The target was a DUF721 domain-containing protein from the Cyanobacteriota/Melainabacteria group, or one domain of it: MAEKLGNILDGLNYGIGQTIKVCEQLNLWAGINDDRVKKNTEAVSIRKKVLIVLTSSSAWAQELTFLKVELIKKFNALARCEAIVDIKFSPKLVGDRHA

The starting binder was an antibody Fv: VH: EVQLVQSGAEVKKPGASVKVSCKASGYTFDDYGIHWVRQAPGQGLEWIGYIFPYLGMLTYARKFQGRVTMTADTSTSTVYMELSSLRSEDTAVYYCARRPDGRGLGFRYWGQGTLVTVSS VL: DVQVTQSPSSLSASVGDRVTITCRSSQSLRDSDGINYLSWYLHKPGKAPQLLIYEASNLASGVPDRFSGSGSGTDFTLTISSLQPEDFATYYCQQTGHSSVTFGQGTKVEIK

A model of the two together, with the target as the first chain:
């Protein structure tokens, strides 16, 4: 599963330099959050400066949505540029359905 | 079992500040954010903001930006809301509130309310 | 901010009447899973608000089944099928589907 999706960066992006930059920016999500948030979230892409973050439940998606402005500020501070202008939190379908 | 217990009524003069406390019990304090809502006499419910103690992060409603400060003390399981530069129109009952244990974002649990009166 | 507007602002009704209150949102409250982040509250003077309905149509625990909610997206309705004397109160809708929380202006229900 992860191997099939991992090739998205190789096949969908413009070039090696662009792909590395996006991967480095996705890793910044882990840097602004502690262990409980990291266990319940996964940054999966940036599209048109929108960070897509999957959550383990709808409740996590909604709690973090209230914090969106501060999370954008923290992310861009680590990126040292305006890397994102928005975050979309979407619950994982598999995680919610197994509950 | 979840309880939110607020500090008592306050009378303040215009220009002063008020700090209302909300002590949580019956759950793990850090696991849930706390919302603040007020109702002035003859008015509707008005959301003031939200704090998530685990992350130490918060969001204020635009109307209150610059006058409200929210903090949390995990050692006492208490959230505070401070409103500065008080005016008579800030006279209201102030509530803290929390979402349900499971799924849902309605405010299931409410504090008893704190009347803040601002008068000359 | 997302605006939510209730209608009517007030009404008078008799015990046993069917009462309908509407709430309209300036933006959709429906998420990608089909969940509508719209709640309804009952509020009486001197008491904290009481959650009646969450996610547009789910009855909160302990709430009588004469209360029901419906709607999706931007248009929502609270219905009281047979008004009781204890139901006179002010009712509020609330959106939580965006980065802020917004309450409707309220609907005061007075029993004749």
């Amino acid at each position: 599963m992860a191997e099939k999706l991992g090739n998205i960066l190789d096949g969908l992006n413009y070039g090696i330099g662009q792909t590395i930059k996006v991967c480095e920016q996705l890793n910044l999500w882990a840097g602004i959050n502690d262990d409980r948030v990291k266990k319940n979230t996964e940054a999966v892409s940036i599209r048109k400066k929108v960070l897509i973050v999957l959550t383990s439940s709808s409740a996590w998606a909604q709690e973090l949505t209230f914090l969106k402005v501060e999370l954008i500020k923290k992310f861009n501070a680590l990126a040292r540029c305006e890397a994102i202008v928005d975050i979309k939190f979407s619950p994982k379908l598999v995680g919610d359905r197994h509950a | 079992e979840v309880q939110l217990v607020q500090s008592g009524a306050e009378v303040k003069k215009p220009g002063a500040s008020v700090k209302v406390s909300c002590k949580a019990s019956g759950y793990t304090f850090d696991d849930y954010g706390i919302h603040w809502v007020r109702q002035a006499p003859g008015q509707g419910l008005e959301w003031i903001g939200y704090i998530f103690p685990y992350l130490g992060m918060l969001t204020y409603a635009r109307k209150f930006q610059g006058r409200v400060t929210m903090t949390a003390d995990t050692s006492t399981s208490t959230v505070y809301m401070e409103l500065s530069s008080l005016r008579s129109e800030d006279t209201a009952v102030y509530y803290c509130a929390r979402r349900p244990d499971g799924r849902g974002l309605g405010f299931r649990y409410w504090g008893q309310g704190t009347l803040v009166t601002v008068s000359s | 901010d997302v605006q939510v507007t209730q209608s009517p602002s007030s009404l008078s009704a008799s015990v046993g009447d069917r009462v309908t209150i509407t709430c309209r949102s300036s933006q959709s409250l429906r998420d990608s899973d089909g969940i509508n982040y719209l709640s309804w509250y009952l509020h009486k003077p001197g008491k904290a608000p009481q959650l009646l309905i969450y996610e547009a149509s789910n009855l909160a625990s302990g709430v009588p089944d004469r209360f029901s909610g419906s709607g999706s997206g931007t248009d929502f309705t609270l219905t009281i099928s047979s008004l009781q004397p204890e139901d006179f109160a002010t009712y509020y809708c609330q959106q939580t589907g965006h980065s802020s929380v917004t309450f409707g202006q309220g609907t005061k229900v007075e029993i004749k």

The site was largely helical. Target Phe66 lay against heavy-chain His35 and Tyr50 and light-chain Val101, while target Glu63 paired with heavy-chain Tyr50 and Arg99. The CDR-H2 loop covered a patch that included target Arg36, Val37, Trp60 and Leu67. Residues are numbered sequentially along each chain, not by an antibody scheme. All structures and outcomes here were computed, not measured.

The first mutant changed heavy-chain Leu105 to Ala, trimming a CDR-H3 side chain that rested on target Gln62. Predicted binding was essentially unchanged. Alanine only grazed Gln62, suggesting that the leucine contact contributed little. The starting sequence remained the working design.

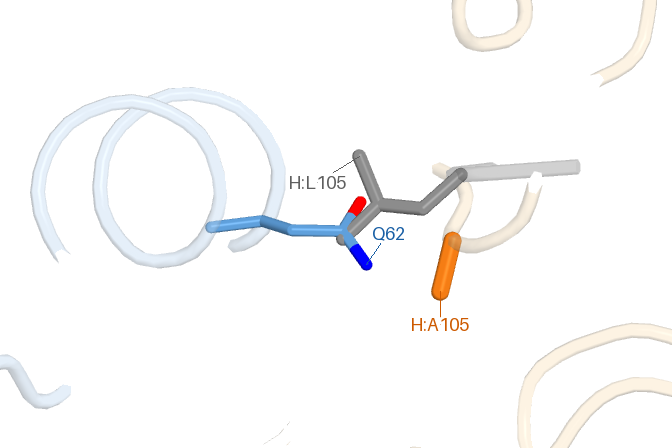
Heavy-chain Leu105 to Ala beside target Gln62, with the old side chain gray, the new one orange and the target blue. Dashes in these pictures mark polar contacts in a single prediction; only those that persist from model to model count as bonds in the text.

The next mutant combined heavy-chain Tyr54 to Gln in CDR-H2 with light-chain Ser99 to Asn in CDR-L3. The tyrosine had hydrogen-bonded to target Asp34 and the Arg36 backbone, while the serine had brushed target Phe66. Computed binding went up, and the pair entered the working design. In a shifted pose, Gln54 lay against target Arg36 and Trp60, Asn99 reached target Leu67, and heavy-chain Arg103 met target Gln62. The new packing may have outweighed the lost hydrogen bonds, although neither substitution could be credited alone.

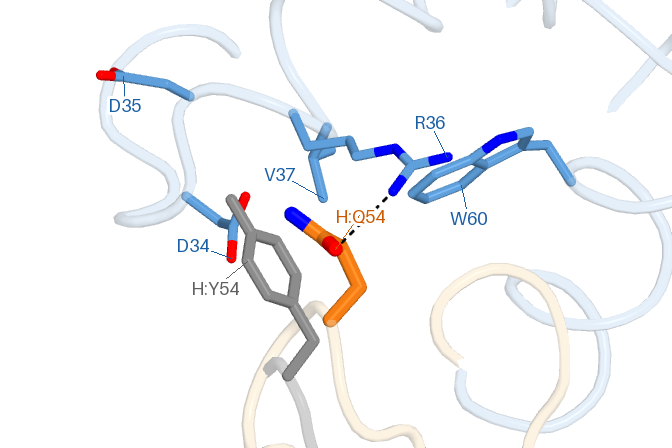
Heavy-chain Tyr54 to Gln, with target Asp34, Arg36 and Trp60.

Heavy-chain Tyr32 to Ser in CDR-H1 came with heavy-chain Leu55 to Phe in CDR-H2. The old residues had touched target Ala59 and Val37, respectively. This mutant underperformed in silico and was dropped. Ser32 scarcely reached target Glu63, Phe55 met target Asp34, and the pose moved, separating heavy-chain Gln54 from target Trp60 and breaking a hydrogen bond from heavy-chain Arg99 to target Ala59. Either removing one ring or adding the other could have disturbed the fit.

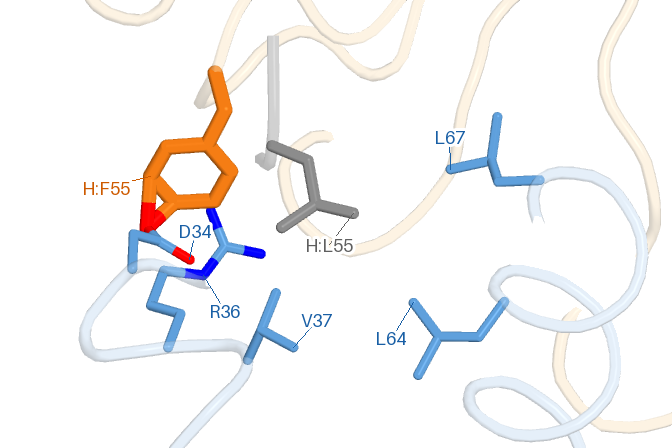
Heavy-chain Leu55 to Phe, with target Asp34, Arg36, Val37, Leu64 and Leu67.

Another mutant paired heavy-chain Leu105 to Asn with light-chain His98 to Phe in CDR-L3. The leucine now rested on target Phe66, and the histidine skimmed target Val69. The pair was predicted to be tolerated, without a gain, and was not kept. Asn105 and Phe98 made only glancing contacts, and heavy-chain Gly104 lost its backbone hydrogen bond to target Gln62. Leucine again seemed dispensable at position 105.

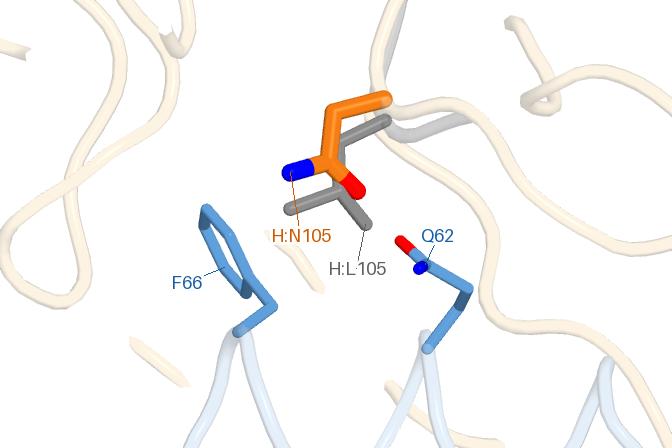
Heavy-chain Leu105 to Asn, with target Gln62 and Phe66.

Heavy-chain Pro100 to Arg altered a CDR-H3 residue with no consistent target contact. Computed binding stayed about level, and proline was retained. Arginine found no lasting partner either, which probably explains why the added charge mattered so little.

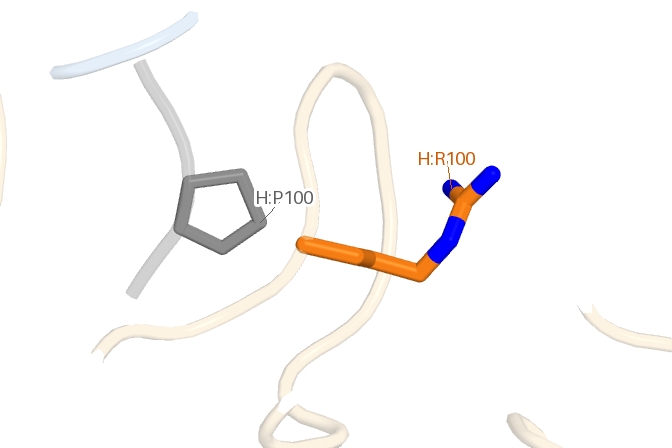
Heavy-chain Pro100 to Arg, with no target residue near enough to draw.

Heavy-chain Gly33 to Val in CDR-H1 was then tested with heavy-chain Gly104 to Ala in CDR-H3. Their backbones had hydrogen-bonded to target Glu63 and Gln62, respectively. Predicted binding was sharply reduced, so both glycines stayed. The mutant could not be placed reliably on the target. Glycine permits close approach and unusual backbone angles, either of which an added side chain might have prevented at one or both positions.

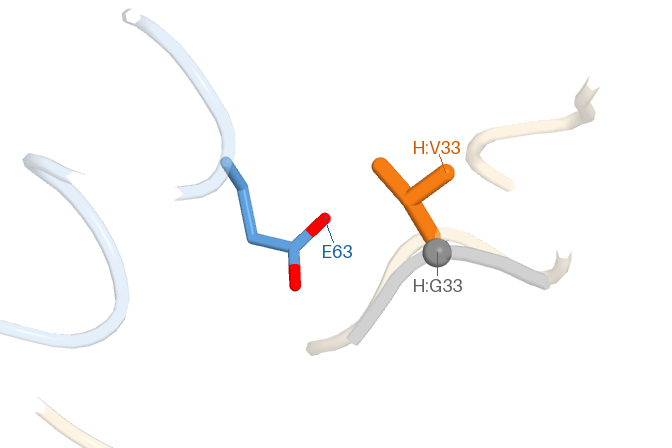
Heavy-chain Gly33 to Val, laid onto the working design's pose beside target Glu63.

Heavy-chain Arg99 to His replaced a CDR-H3 residue that formed a salt bridge with target Glu63, leaned on Gln62 and hydrogen-bonded to the Ala59 backbone. The substitution was predicted to be severely damaging and was discarded. No dependable pose emerged. Histidine, shorter and mostly neutral, may have given up arginine's polar interactions without offering enough in return.

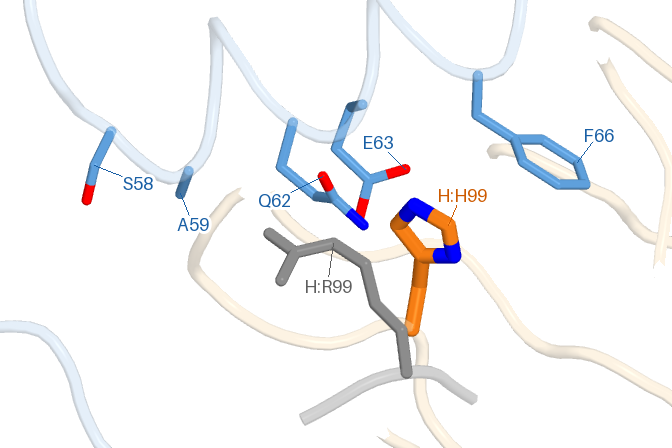
Heavy-chain Arg99 to His, with target Ala59, Gln62, Glu63 and Phe66.

Heavy-chain Arg99 to Phe put the same contacts with target Ala59, Gln62 and Glu63 at stake. This mutant outperformed the working design in silico and replaced it. The ring nestled against target Gln62, Glu63 and Phe66. The backbones of heavy-chain Pro100 and Arg103 gained hydrogen bonds to Gln62, and light-chain Thr96 met Phe66. The salt bridge was therefore replaceable in the model, apparently by a ring larger and more hydrophobic than histidine's.

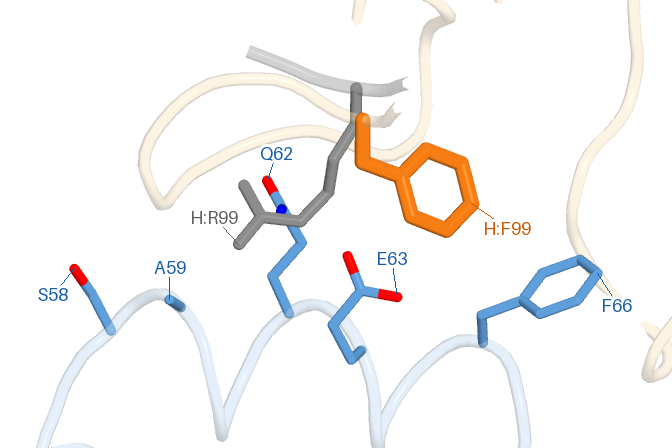
Heavy-chain Arg99 to Phe, with target Ala59, Gln62, Glu63 and Phe66.

Next came heavy-chain Tyr50 to Phe in CDR-H2 and heavy-chain Arg103 to Lys in CDR-H3. The tyrosine had hydrogen-bonded to target Glu63 while touching Phe66 and Leu67, and the arginine's backbone had bonded to target Gln62. Computed binding went down steeply, and neither substitution was kept. Phe50 preserved the ring contacts but lacked the hydroxyl for Glu63, Lys103 hardly reached Gln62, and heavy-chain Asp31 lost a hydrogen bond to target Trp60. These polar losses were the likely cost, though each substitution's share was unresolved.

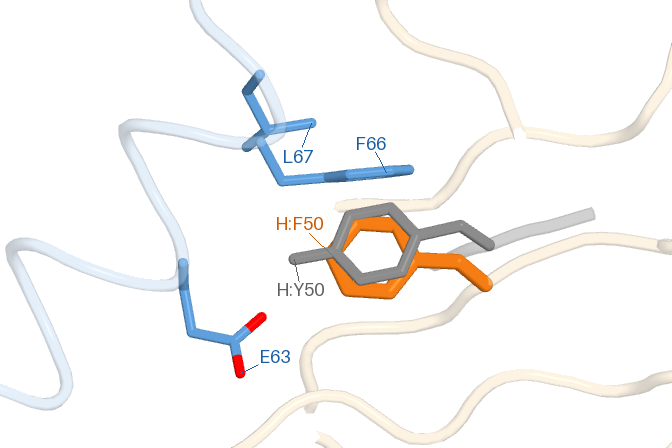
Heavy-chain Tyr50 to Phe, with target Glu63, Phe66 and Leu67.

Heavy-chain Gly33 to Glu revisited, on its own, the residue whose backbone bonded to target Glu63. Predicted binding was greatly reduced, and glycine was retained. The model gave no trustworthy pose. Repulsion from Glu63 was plausible, but lack of room would also account for the earlier valine-containing mutant.

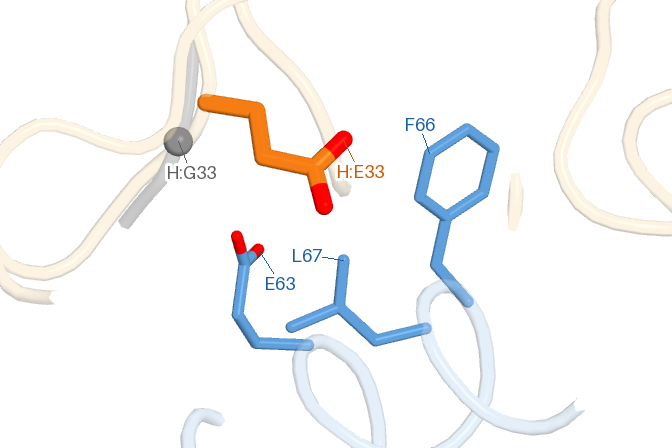
Heavy-chain Gly33 to Glu, with target Glu63, Phe66 and Leu67.

Heavy-chain Gln54 to Glu was paired with light-chain Asn99 to Gly. The glutamine had lain against target Arg36 and Trp60, and the asparagine against target Leu67 and Val69. The combination was predicted to be advantageous and became the working design. Glu54 kept its packing and added a salt bridge to Arg36, whereas Gly99 made only faint contacts and light-chain Asp31 lost its salt bridge to target Lys68. The new charge pair offered a likely explanation, although the glycine might also have helped.

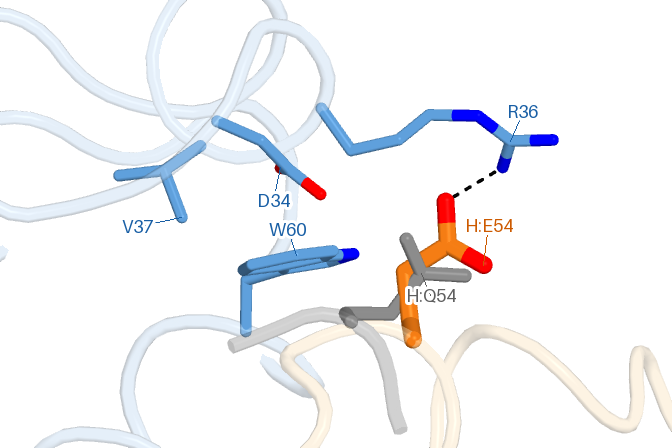
Heavy-chain Gln54 to Glu, with target Asp34, Arg36 and Trp60.

Light-chain Leu59 to Ile changed a CDR-L2 residue that just brushed target Ala99. Predicted binding was about the same, and leucine stayed. Isoleucine made no persistent contact, consistent with a position at the interface's rim.

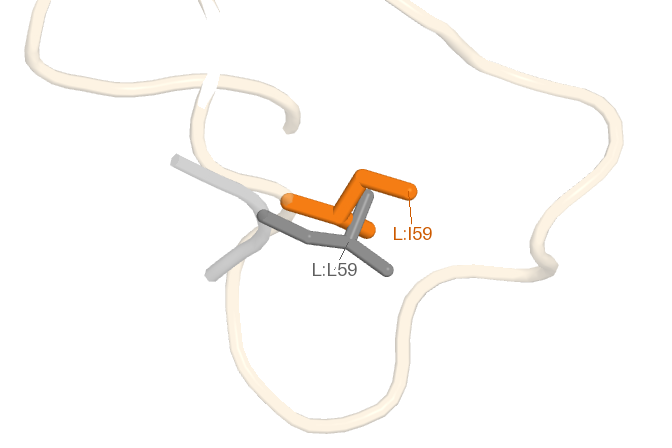
Light-chain Leu59 to Ile, with no target residue near enough to draw.

Heavy-chain Phe99 to Trp was combined with heavy-chain Arg103 to Gln. The phenylalanine had touched target Gln62 and Phe66, and the arginine's backbone had bonded to target Gln62 and Arg97. The mutant underperformed in silico and was set aside. Trp99 added a hydrogen bond to target Glu63, and other polar contacts appeared, but the pose shifted. Gln103 lost the backbone bonds, and CDR-H1 lost contacts with target Trp60 and Glu63. The larger ring may have displaced the loops, though the glutamine could equally have been responsible.

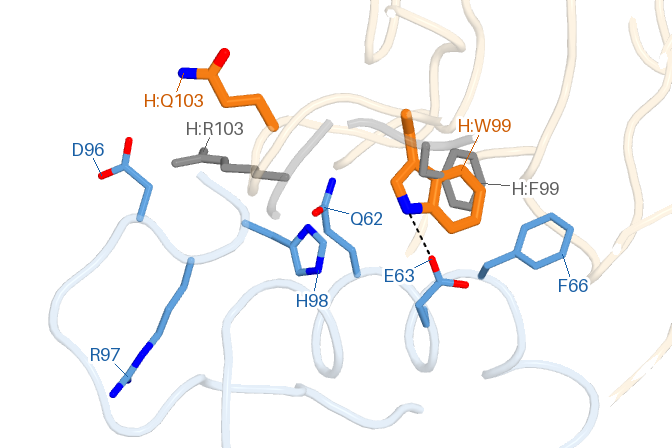
Heavy-chain Phe99 to Trp and Arg103 to Gln, with target Gln62, Glu63, Phe66 and Arg97.

Light-chain Ala60 to Gly in CDR-L2 accompanied light-chain Val101 to Pro in CDR-L3. The alanine had grazed target Ala99, and the valine had rested on target Phe66. Computed binding went down, leaving the working design as it was. Gly60 had no stable contact, but Pro101 still met Phe66 and contacts were gained elsewhere, so the contacts did not explain the decline. Altered backbone flexibility was one possibility.

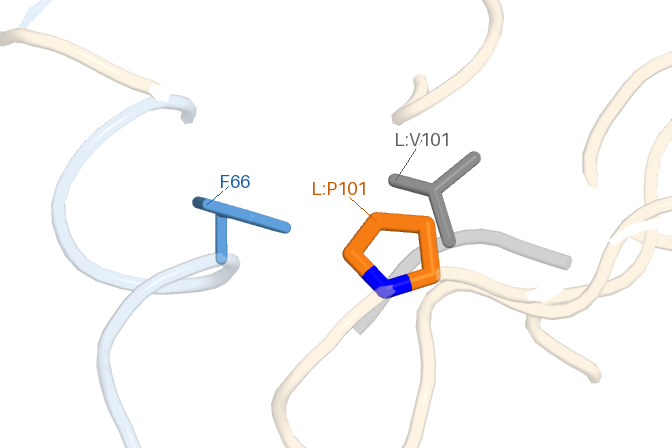
Light-chain Val101 to Pro, with target Phe66.

Heavy-chain Phe52 to Ile replaced a CDR-H2 ring that lay against target Trp60 and Glu63. It was predicted to be damaging and was not adopted. Ile52 kept the Glu63 contact but lost Trp60. Despite gains elsewhere, the hydrogen bonds from heavy-chain Asp31 to Trp60 and heavy-chain Tyr50 to Glu63 also disappeared. The flat ring probably both covered Trp60 and supported its neighbors.

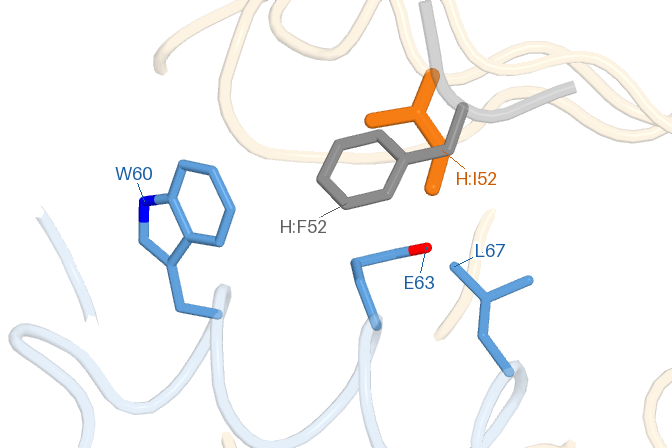
Heavy-chain Phe52 to Ile, with target Trp60, Glu63 and Leu67.

The best design overall carried heavy-chain Tyr54 to Glu, heavy-chain Arg99 to Phe and light-chain Ser99 to Gly. Its interface was confidently modelled, and its predicted binding was greatly improved over the start.

Its sequence was: VH: EVQLVQSGAEVKKPGASVKVSCKASGYTFDDYGIHWVRQAPGQGLEWIGYIFPELGMLTYARKFQGRVTMTADTSTSTVYMELSSLRSEDTAVYYCARFPDGRGLGFRYWGQGTLVTVSS VL: DVQVTQSPSSLSASVGDRVTITCRSSQSLRDSDGINYLSWYLHKPGKAPQLLIYEASNLASGVPDRFSGSGSGTDFTLTISSLQPEDFATYYCQQTGHGSVTFGQGTKVEIK

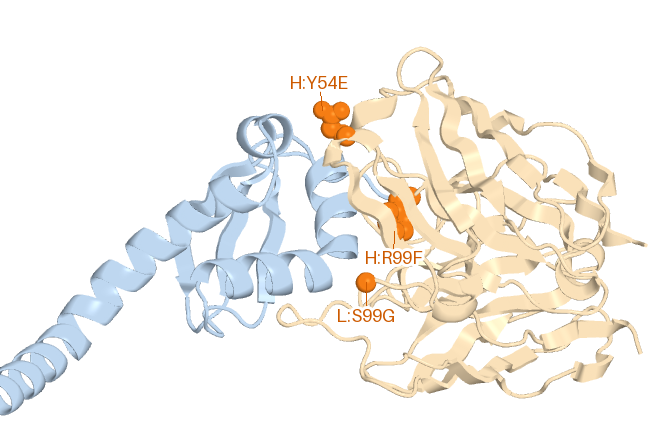
The final complex, with the target pale blue, the binder pale orange and side chains that differ from the start as orange spheres.

Against this target, the predictions favored an aromatic heavy-chain core around target Trp60, Gln62, Glu63 and Phe66. That meant Phe99 for hydrophobic packing, Phe52 against Trp60 and probably Tyr50 with its hydroxyl on Glu63, alongside Gly33 for close backbone approach. On the evidence of paired substitutions, they also favored an acidic residue at heavy-chain position 54, facing target Arg36, together with light-chain Gly99.

The predictions argued against bulk at heavy-chain position 33, histidine at 99 and isoleucine at 52. Heavy-chain Ser32, Phe50, Phe55, Trp99, Lys103, Gln103 and Ala104, and light-chain Gly60 and Pro101, called for caution, having underperformed only in pairs. Heavy-chain positions 100 and 105 and light-chain positions 59 and 98 accepted the substitutions tried, with no predicted benefit.